Designing an antibody Fv against the phosphocarrier protein HPr

The target is phosphocarrier protein HPr from an unclassified Chloroflexota bacterium: MPSIELVVQNPTGLHARPAMLFARAAGACAARVTIENLDREGPPVDAKSLILVLSKGVERGHRIRLTAEGPDADEALRSLRELVESGIGEGAEGAKGA

The starting Fv, with heavy (HC) and light (LC) chains each numbered sequentially, is: VH: QVQLQQSGPEDVKPGASVKISCKASGYSFTNHVTIVNWVKQSPGKGLEWLAHIFQHGRAHYNPSLKSRATLTVDKSSSTVYLELRSLTSEDSSVYYCARLFLKTPYYYLAYWGQGTTVTVSS VL: DIVMTQTPSSLPVSLGDQASISCRSSQSLDDGNGNDLLEWYLQKPGQSPKLLIYKASNRASGVPDRFSGSGSGTDFTLKISRVEAEDLGIYYCFQYADIILTFGAGTKLELK

Folding the sequences together gives this model.
């Protein structure tokens, strides 16, 4: 199963609105996608579930592993990499209103 | 079977703070997600979700709380605390805790405490 | 915030009637896996709420089969095929598809 490792760089990490945007992006993929926080204990969870993504406690600077399985697995991972590397709506320099 | 026991009723004055506890007891579960929610019910009114806290200590709050609330978790005693500050008469309500009974990936408010009545009187 | 609009606010019935309660969300509650992140609760006087239905259509443990949930996306319905006295109380729908979770305003199921 293809997987990628990423460092989350946005100020909020995968909480609040960034977590919702991430889970929705994963939900738009046909592939099953799991997320694991490499800097915290705990098993991979369904990346399409907002509540389970929140449960991973992903903070700024944490490493995550995304694993995909299914028809669009490689495309799903590329799309999610782009989202995470773009800062998930916040950018790496932090949010400033609009 | 999980049981949630909340702290007893609170009578306080406007401007005070209150700290409500919610302690879990019961059998071990095989799921790995522990989430405690707090729900408010004013007299004769419906249910309002206030906040939740994850086992790692991160919490999310209803904006209606206007930053007046803090959730904390004590893992060693399986207890979660809701602190409400700068109380007004509008905070007079019953406060419920509800723990998520987890069948991954789903989130339930399946286990509820008995409620804690907070009365703010001048 | 996702607004949950629940109708009616009060539903007078006779025992043995069928009852139907509607819940509409301002946004889709679909999680991208084909699940709708909606629950139904019953609160009887002086008691904590109890879960009836999860994922829009699944009965919780111990809930009689006269209760059924249906709908998807933004429109959801709870039905009681034959109302019994123990079914009286206030019904709430609840969504957990967003960071801020919300209840409907409630439907009071009461005797005529």
């Amino acid at each position: 199963m293809p997987s990628i490792e990423l460092v989350v760089q946005n100020p909020t990490g995968l909480h609040a609105r960034p977590a919702m945007l991430f889970a929705r992006a994963a939900g738009a993929c046909a592939a099953r996608v799991t997320i694991e926080n490499l800097d915290r204990e705990g098993p991979p969870v369904d990346a399409k579930s907002l509540i389970l993504v929140l449960s991973k406690g992903v903070e700024r600077g944490h490493r995550i592993r995304l694993t995909a399985e299914g028809p669009d697995a490689d495309e799903a991972l590329r799309s999610l990499r782009e989202l995470v590397e773009s800062g998930i709506g916040e950018g790496a320099e932090g949010a400033k209103g609009a | 079977q999980v049981q949630l026991q909340q702290s007893g009723p609170e009578d306080v004055k406007p401007g005070a703070s209150v700290k409500i506890s919610c302690k879990a007891s019961g059998y071990s579960f095989t799921n790995h997600v522990t989430i405690v929610n707090w729900v408010k019910q004013s007299p004769g009114k419906g249910l309002e979700w206030l906040a939740h806290i994850f086992q790692h200590g991160r919490a999310h709050y209803n904006p209606s709380l206007k930053s007046r609330a803090t959730l904390t978790v004590d893992k060693s005693s399986s207890t979660v605390y809701l602190e409400l500050r700068s109380l007004t008469s509008e905070d007079s309500s019953v406060y419920y805790c509800a723990r998520l009974f987890l069948k991954t990936p789903y989130y339930y408010l399946a286990y509820w405490g008995q409620g804690t009545t907070v009365t703010v009187s001048s | 915030d996702i607004v949950m609009t629940q109708t009616p606010s009060s539903l007078p019935v006779s025992l043995g009637d069928q009852a139907s309660i509607s819940c509409r969300s301002s946004q889709s509650l679909d999680d991208g896996n084909g699940n709708d992140l909606l629950e139904w609760y019953l609160q009887k006087p002086g008691q904590s709420p109890k879960l009836l239905i999860y994922k829009a259509s699944n009965r919780a443990s111990g809930v009689p089969d006269r209760f059924s949930g249906s709908g998807s996306g933004t429109d959801f319905t709870l039905k009681i095929s034959r109302v019994e006295a123990e079914d009286l109380g206030i019904y709430y729908c609840f969504q957990y598809a967003d960071i801020i979770l919300t209840f409907g305003a409630g439907t009071k199921l009461e005797l005529k």

All structures and outcomes here are computed predictions, untested by experiment.

The first trial makes HC Leu109Glu in CDR-H3, LC Asp31Glu in CDR-L1 and LC Ile99Leu in CDR-L3. Leu109 has no stable target contact, Asp31 grazes HPr Lys48, and Ile99 rests on HPr Ala16 and Leu50. The set is predicted to improve binding and becomes the current lead. LC Leu99 meets HPr Met20, while LC Glu31 lies against HPr Lys48, though near the like-charged Asp46. Its longer reach toward the lysine may help, but the effects cannot be separated.

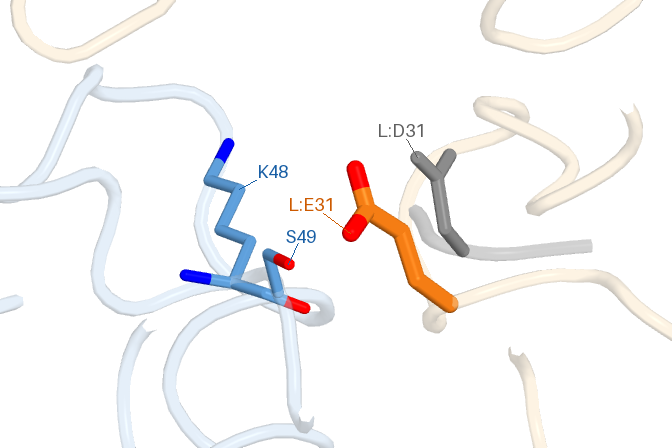
LC Asp31Glu beside HPr Lys48 and Ser49, with the old side chain gray, the new one orange and target residues blue. These views use one predicted model apiece and draw its polar contacts as dashes; only those that persist from model to model count as bonds in the text.

Trial 2 introduces HC Lys103Pro and Tyr107Glu, at CDR-H3 positions with no lasting hold on HPr. The variant is predicted to bind worse and is dropped. HC Pro103 reaches HPr Leu52, but the Fv shifts and loses packing on HPr Arg40, Pro43 and Ser55, which may outweigh the gain.

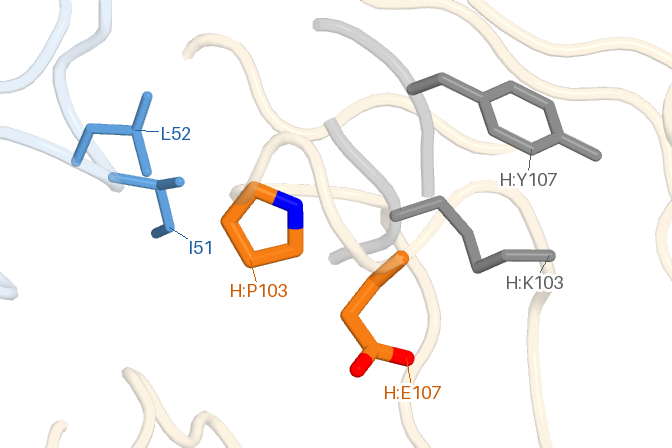
HC Lys103Pro and Tyr107Glu with HPr Ile51 and Leu52, the old binder laid onto the new pose.

Trial 3 combines HC Ile35Trp in CDR-H1, Phe54Thr in CDR-H2 and Tyr106Trp in CDR-H3. Ile35 and Phe54 share HPr Ile51 and Ser55, Phe54 also covers HPr Leu54, and Tyr106 contacts HPr Arg32, Thr34 and Asp46. The calculation strongly disfavors the combination, which is discarded. No reliable binding orientation emerges; adding bulk while removing a ring plausibly spoils the fit against the helix carrying HPr Ile51.

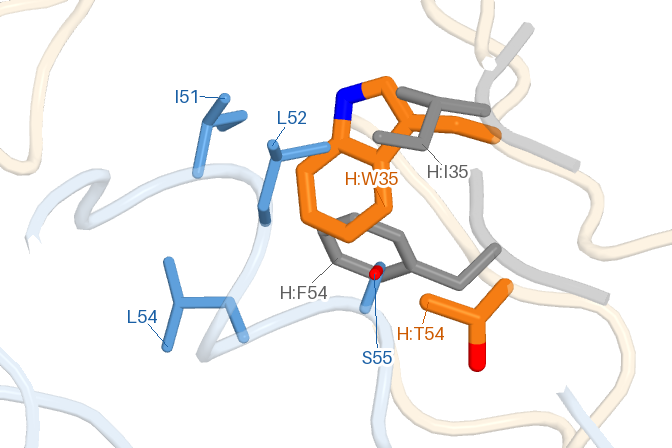
HC Ile35Trp and Phe54Thr with HPr Ile51, Leu52, Leu54 and Ser55.

Trial 4 pairs HC Gln55Glu in CDR-H2 with LC Leu37Asp in CDR-L1. The glutamine brushes HPr Glu41, and the leucine has no regular partner. This design is expected to be a stronger binder and takes over as the current lead. HC Glu55 makes no persistent contact, LC Asp37 just reaches HPr Ser49, and LC Glu31 now packs on that serine. A more polar surface may suit this loop, although other contacts disappear and the explanation is incomplete.

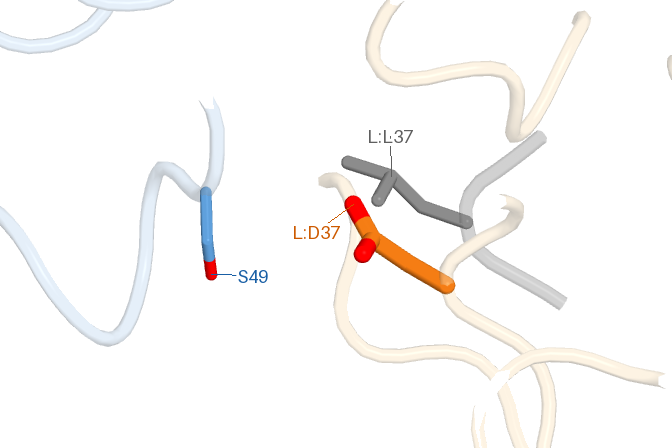
LC Leu37Asp with HPr Ser49.

Trial 5 tests HC His32Thr in CDR-H1 and LC Asn33Val in CDR-L1. His32 does not engage the target, whereas Asn33 hydrogen-bonds to the HPr Ala30 backbone and leans on HPr Lys48. Predicted binding is essentially unchanged, so the current lead stays. HC Thr32 skims HPr Pro43, and LC Val33 skims HPr Gly27. A backbone hydrogen bond between HC Pro105 and HPr Asp46 may offset the one lost.

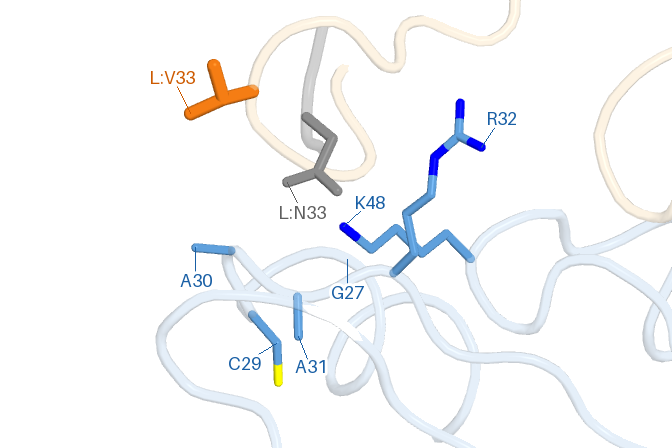
LC Asn33Val with HPr Gly27, Ala30 and Lys48.

In trial 6, HC Phe54Leu replaces the ring lying on HPr Ile51, Leu54 and Ser55, and LC Asn33Pro replaces the partner of HPr Ala30 and Lys48. The pair is predicted to impair binding and is not kept. HC Leu54 retains only HPr Leu54, LC Pro33 grazes HPr Gly27, and HC His56 loses hydrogen bonds to the target backbone. The ring may brace CDR-H2, though the proline could share the blame.

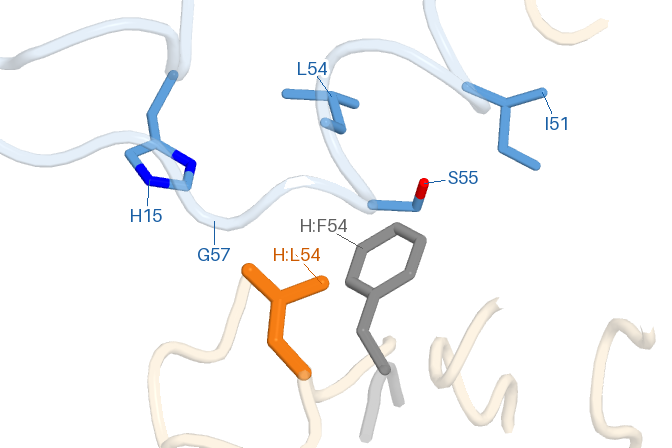
HC Phe54Leu with HPr Ile51, Leu54 and Ser55.

Trial 7 makes HC Pro105Ala in CDR-H3 and LC Leu99Met. The proline sits on HPr Val45, and the leucine now on HPr Ala16 and Leu50. The calculation shows no real preference, and neither mutation is retained. HC Ala105 brushes HPr Asp46, while LC Met99 covers HPr Ala16 and Leu54, suggesting that another flexible hydrophobic side chain can serve here.

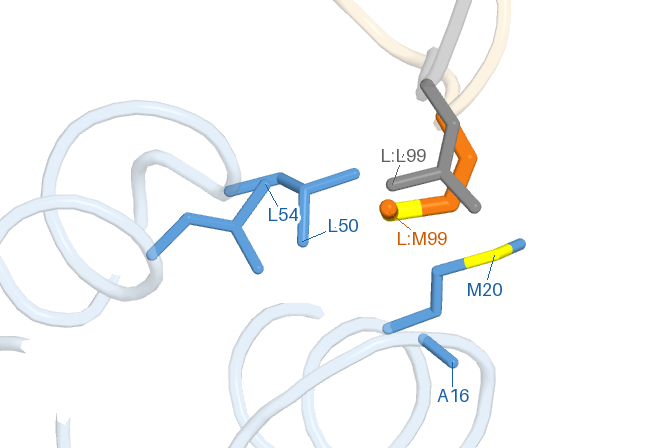
LC Leu99Met with HPr Ala16, Met20, Leu50 and Leu54.

Trial 8 revisits those positions with HC Pro105Ala and LC Leu99Ile, adding LC Glu31Arg. Glu31 lies against HPr Lys48 and hydrogen-bonds to HPr Ser49, still close to the target's Asp46. The variant is predicted to bind about as well, leaving the current lead in place. LC Arg31 makes only glancing contacts, LC Ile99 keeps HPr Ala16, and HC Ala105 forms a backbone hydrogen bond with HPr Asp46. That bond and the relief of charge repulsion may balance the losses.

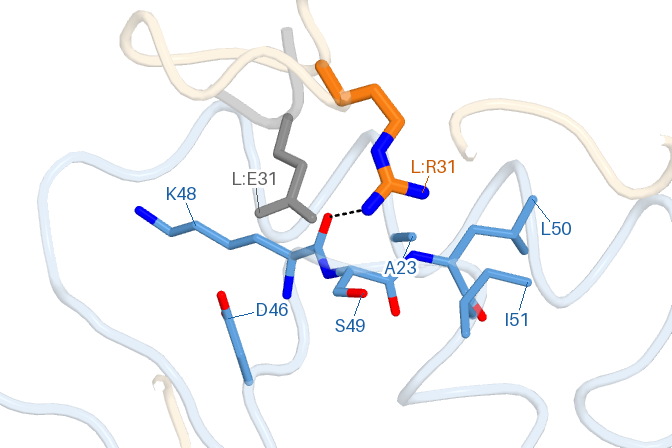
LC Glu31Arg with HPr Asp46, Lys48 and Ser49.

Trial 9 brings LC Asn33Gln together with Tyr96Val and Asp98Tyr in CDR-L3. Asn33 holds HPr Ala30 and Lys48, Tyr96 rests on HPr Ile51, and Asp98 lightly contacts HPr Met20 and Leu50. Binding is about equally likely, by the model, and the set is left behind. LC Gln33 moves onto HPr Gly27 through Cys29 and LC Tyr98 onto HPr Met20, perhaps compensating for LC Val96 falling short of HPr Ile51.

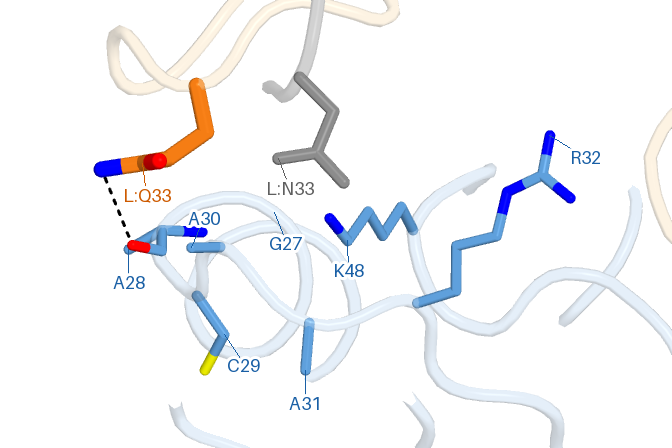
LC Asn33Gln with HPr Gly27, Ala28, Cys29, Ala30 and Lys48.

Trial 10 applies LC Glu31Leu and Asn33Phe to the residues that flank HPr Lys48 and hydrogen-bond to its Ser49 and Ala30. Expected binding hardly moves, and the current lead stands. LC Leu31 finds HPr Arg24, and LC Phe33 covers HPr Ala28 through Ala30. CDR-L1 seems able to trade polar contacts for nonpolar packing.

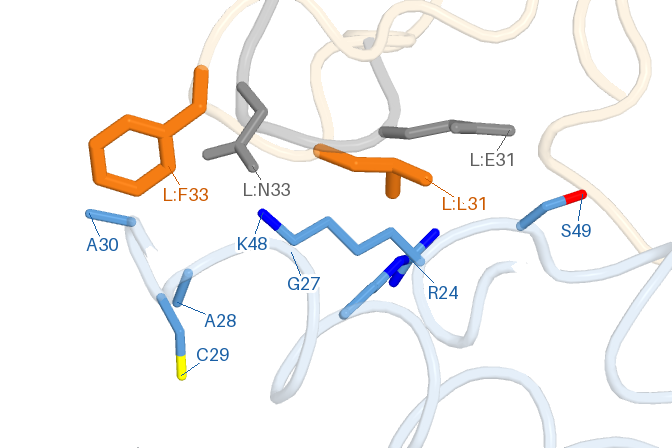
LC Glu31Leu and Asn33Phe with HPr Arg24, Ala28, Ala30, Lys48 and Ser49.

Trial 11 makes HC His56Asn, HC Tyr108Asn and LC Asp98Gly. His56, in CDR-H2, contacts HPr Arg40 and hydrogen-bonds to the target backbone at Leu54, Ser55 and Gly57. HC Tyr108 only brushes HPr Leu52, as LC Asp98 does HPr Met20 and Leu50. The calculation is indifferent, and none is adopted. HC Asn56 keeps the bond to HPr Ser55, which may suffice, and the other two positions have little contact to lose.

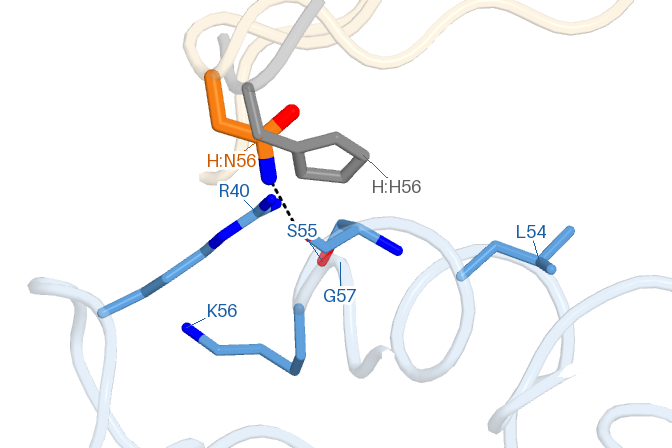
HC His56Asn with HPr Arg40, Leu54, Ser55 and Gly57.

Trial 12 combines HC His60Leu in CDR-H2 with HC Lys103Pro and Ala110Ser in CDR-H3. Only His60 consistently touches the target, at HPr Leu54. The design is predicted to bind better and becomes the current lead. HC Leu60 spans HPr His15, Ala16 and Leu54, HC Pro103 covers HPr Ile51 and Leu52, and HC Ser110 stays unengaged. HC Arg58 trades its salt bridge with HPr Glu59 for hydrogen bonds to the target backbone, and the HC Ala59 backbone bonds to HPr His15. Broader hydrophobic coverage is a likely reason, although the proline also appears in the disfavored trial 2, so its own contribution is uncertain.

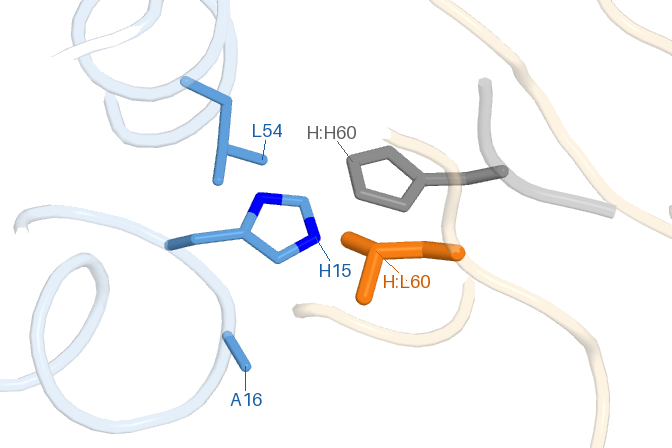
HC His60Leu with HPr His15, Ala16 and Leu54.

Trial 13 introduces HC Ile35Leu, HC Arg58Leu and LC Leu99Phe. Ile35 touches HPr Ile51, Arg58 lies on HPr His15 while bonding to the target backbone at Thr12 and Val58, and Leu99 sits among HPr Ala16, Met20 and Leu50. A much weaker binder is expected, and the set is rejected. LC Phe99 adds HPr Leu54, but the Fv moves, HC Leu35 disengages and HC Leu58 makes only faint contact. The loosening of CDR-H2 around HPr His15 probably matters, whichever mutation causes it.

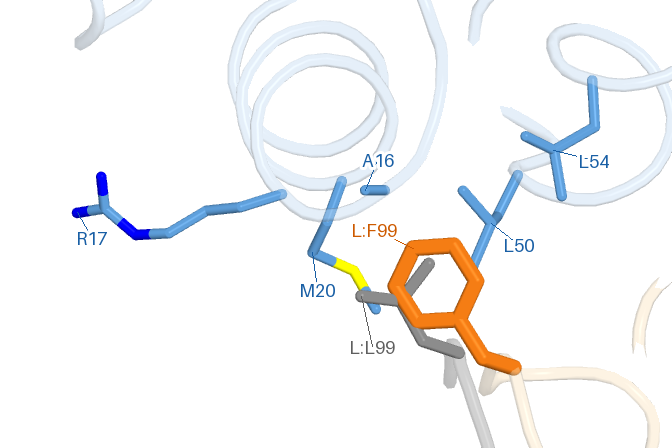
LC Leu99Phe with HPr Ala16, Met20, Leu50 and Leu54.

Trial 14 places LC Glu31Leu at the contact with HPr Lys48 and Ser49, and LC Leu99Gln at the patch of HPr Ala16, Met20 and Leu50. Together they are predicted to impair binding severely and are dropped. LC Leu31 still touches HPr Ser49, while LC Gln99 bonds to the HPr Arg17 backbone but leaves the target's Met20 and Leu50. Since Glu31Leu is tolerated in trial 10, a polar amide on this greasy patch is the likelier cause.

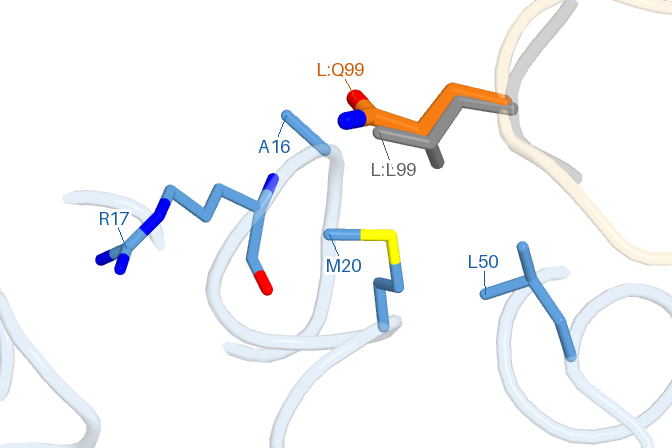
LC Leu99Gln with HPr Ala16, Arg17, Met20 and Leu50.

Trial 15 makes HC Phe54Leu, HC Thr104Phe and LC Tyr96Ile, all facing one helix. Phe54 covers HPr Leu54 and Ser55, Thr104 in CDR-H3 meets HPr Leu52, and Tyr96 meets HPr Ile51. By the model, this variant is far less likely to bind, and it is discarded. LC Ile96 keeps its partner, but the Fv reorients, with HC Leu54 on HPr His15 and HC Phe104 grazing HPr Pro43. Reshaping these contacts together probably unseats the helix.

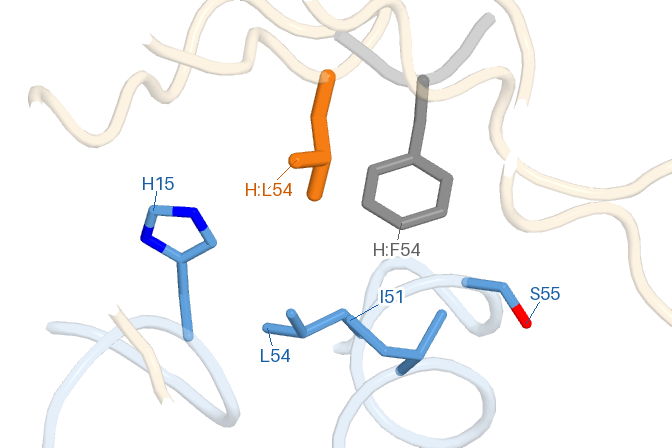
HC Phe54Leu with HPr His15, Ile51, Leu54 and Ser55.

Trial 16 tests HC Ile35Val and Thr104Asp, at residues touching HPr Ile51 and Leu52, respectively. Predicted binding is much the same, so the current lead remains. Both new side chains lose contact, yet HC Phe101 settles onto HPr Ile51 and may fill in.

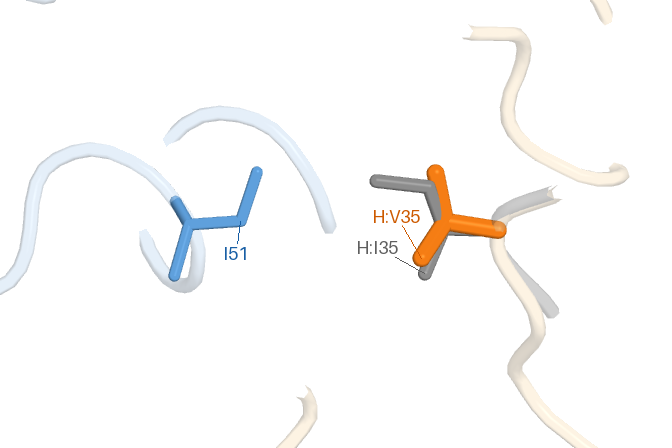
HC Ile35Val with HPr Ile51.

Trial 17 pairs HC Arg58Gly with LC Glu31Arg. The original arginine engages HPr Thr12, His15 and Val58, and the glutamate HPr Lys48 and Ser49. The pair is disfavored by the calculation and not kept. HC Gly58 loses touch, HC Ala59 and Leu60 release HPr His15, and LC Arg31 merely skims HPr Gly27 and Lys48. Because Glu31Arg is tolerated in trial 8, removing HC Arg58 is the more probable cause.

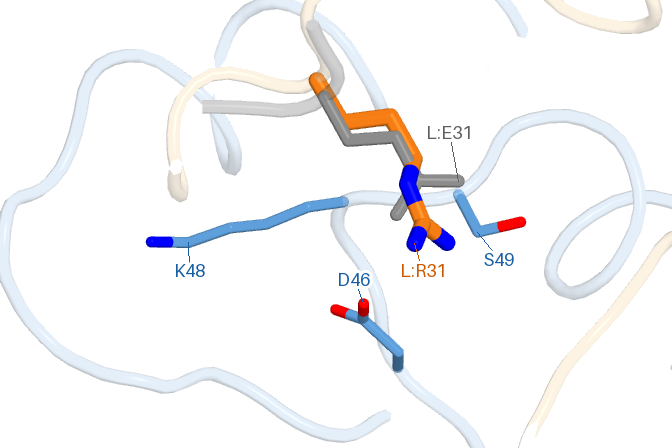
LC Glu31Arg with HPr Asp46, Lys48 and Ser49.

The best design is that of trial 12, predicted to bind far better than the start and with a confidently modelled interface. It carries HC Gln55Glu, His60Leu, Lys103Pro, Leu109Glu and Ala110Ser, plus LC Asp31Glu, Leu37Asp and Ile99Leu.

Its sequence is: VH: QVQLQQSGPEDVKPGASVKISCKASGYSFTNHVTIVNWVKQSPGKGLEWLAHIFEHGRALYNPSLKSRATLTVDKSSSTVYLELRSLTSEDSSVYYCARLFLPTPYYYESYWGQGTTVTVSS VL: DIVMTQTPSSLPVSLGDQASISCRSSQSLDEGNGNDDLEWYLQKPGQSPKLLIYKASNRASGVPDRFSGSGSGTDFTLKISRVEAEDLGIYYCFQYADLILTFGAGTKLELK

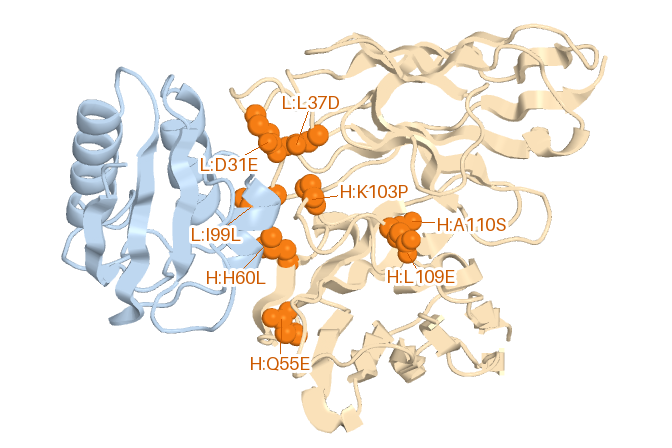
The final complex, with HPr pale blue, the Fv pale orange and side chains that differ from the start as orange spheres.

The predictions favor a binder that covers HPr's hydrophobic face, formed by Ala16, Met20, Leu50, Ile51, Leu52 and Leu54. They point to an aromatic ring at HC 54, leucine at HC 60, compact nonpolar packing from HC Leu102 and Pro103, and leucine, isoleucine or methionine at LC 99. At the rim they favor HC Arg58, which lies on HPr His15 and hydrogen-bonds to the target backbone, and accept histidine or asparagine at HC 56. LC 31 and 33 tolerate varied chemistry. The model argues against shrinking HC Phe54, removing HC Arg58, adding bulky rings at HC 35 or 104, and placing glutamine or phenylalanine at LC 99, though each of these warnings rests on mutations made in combination.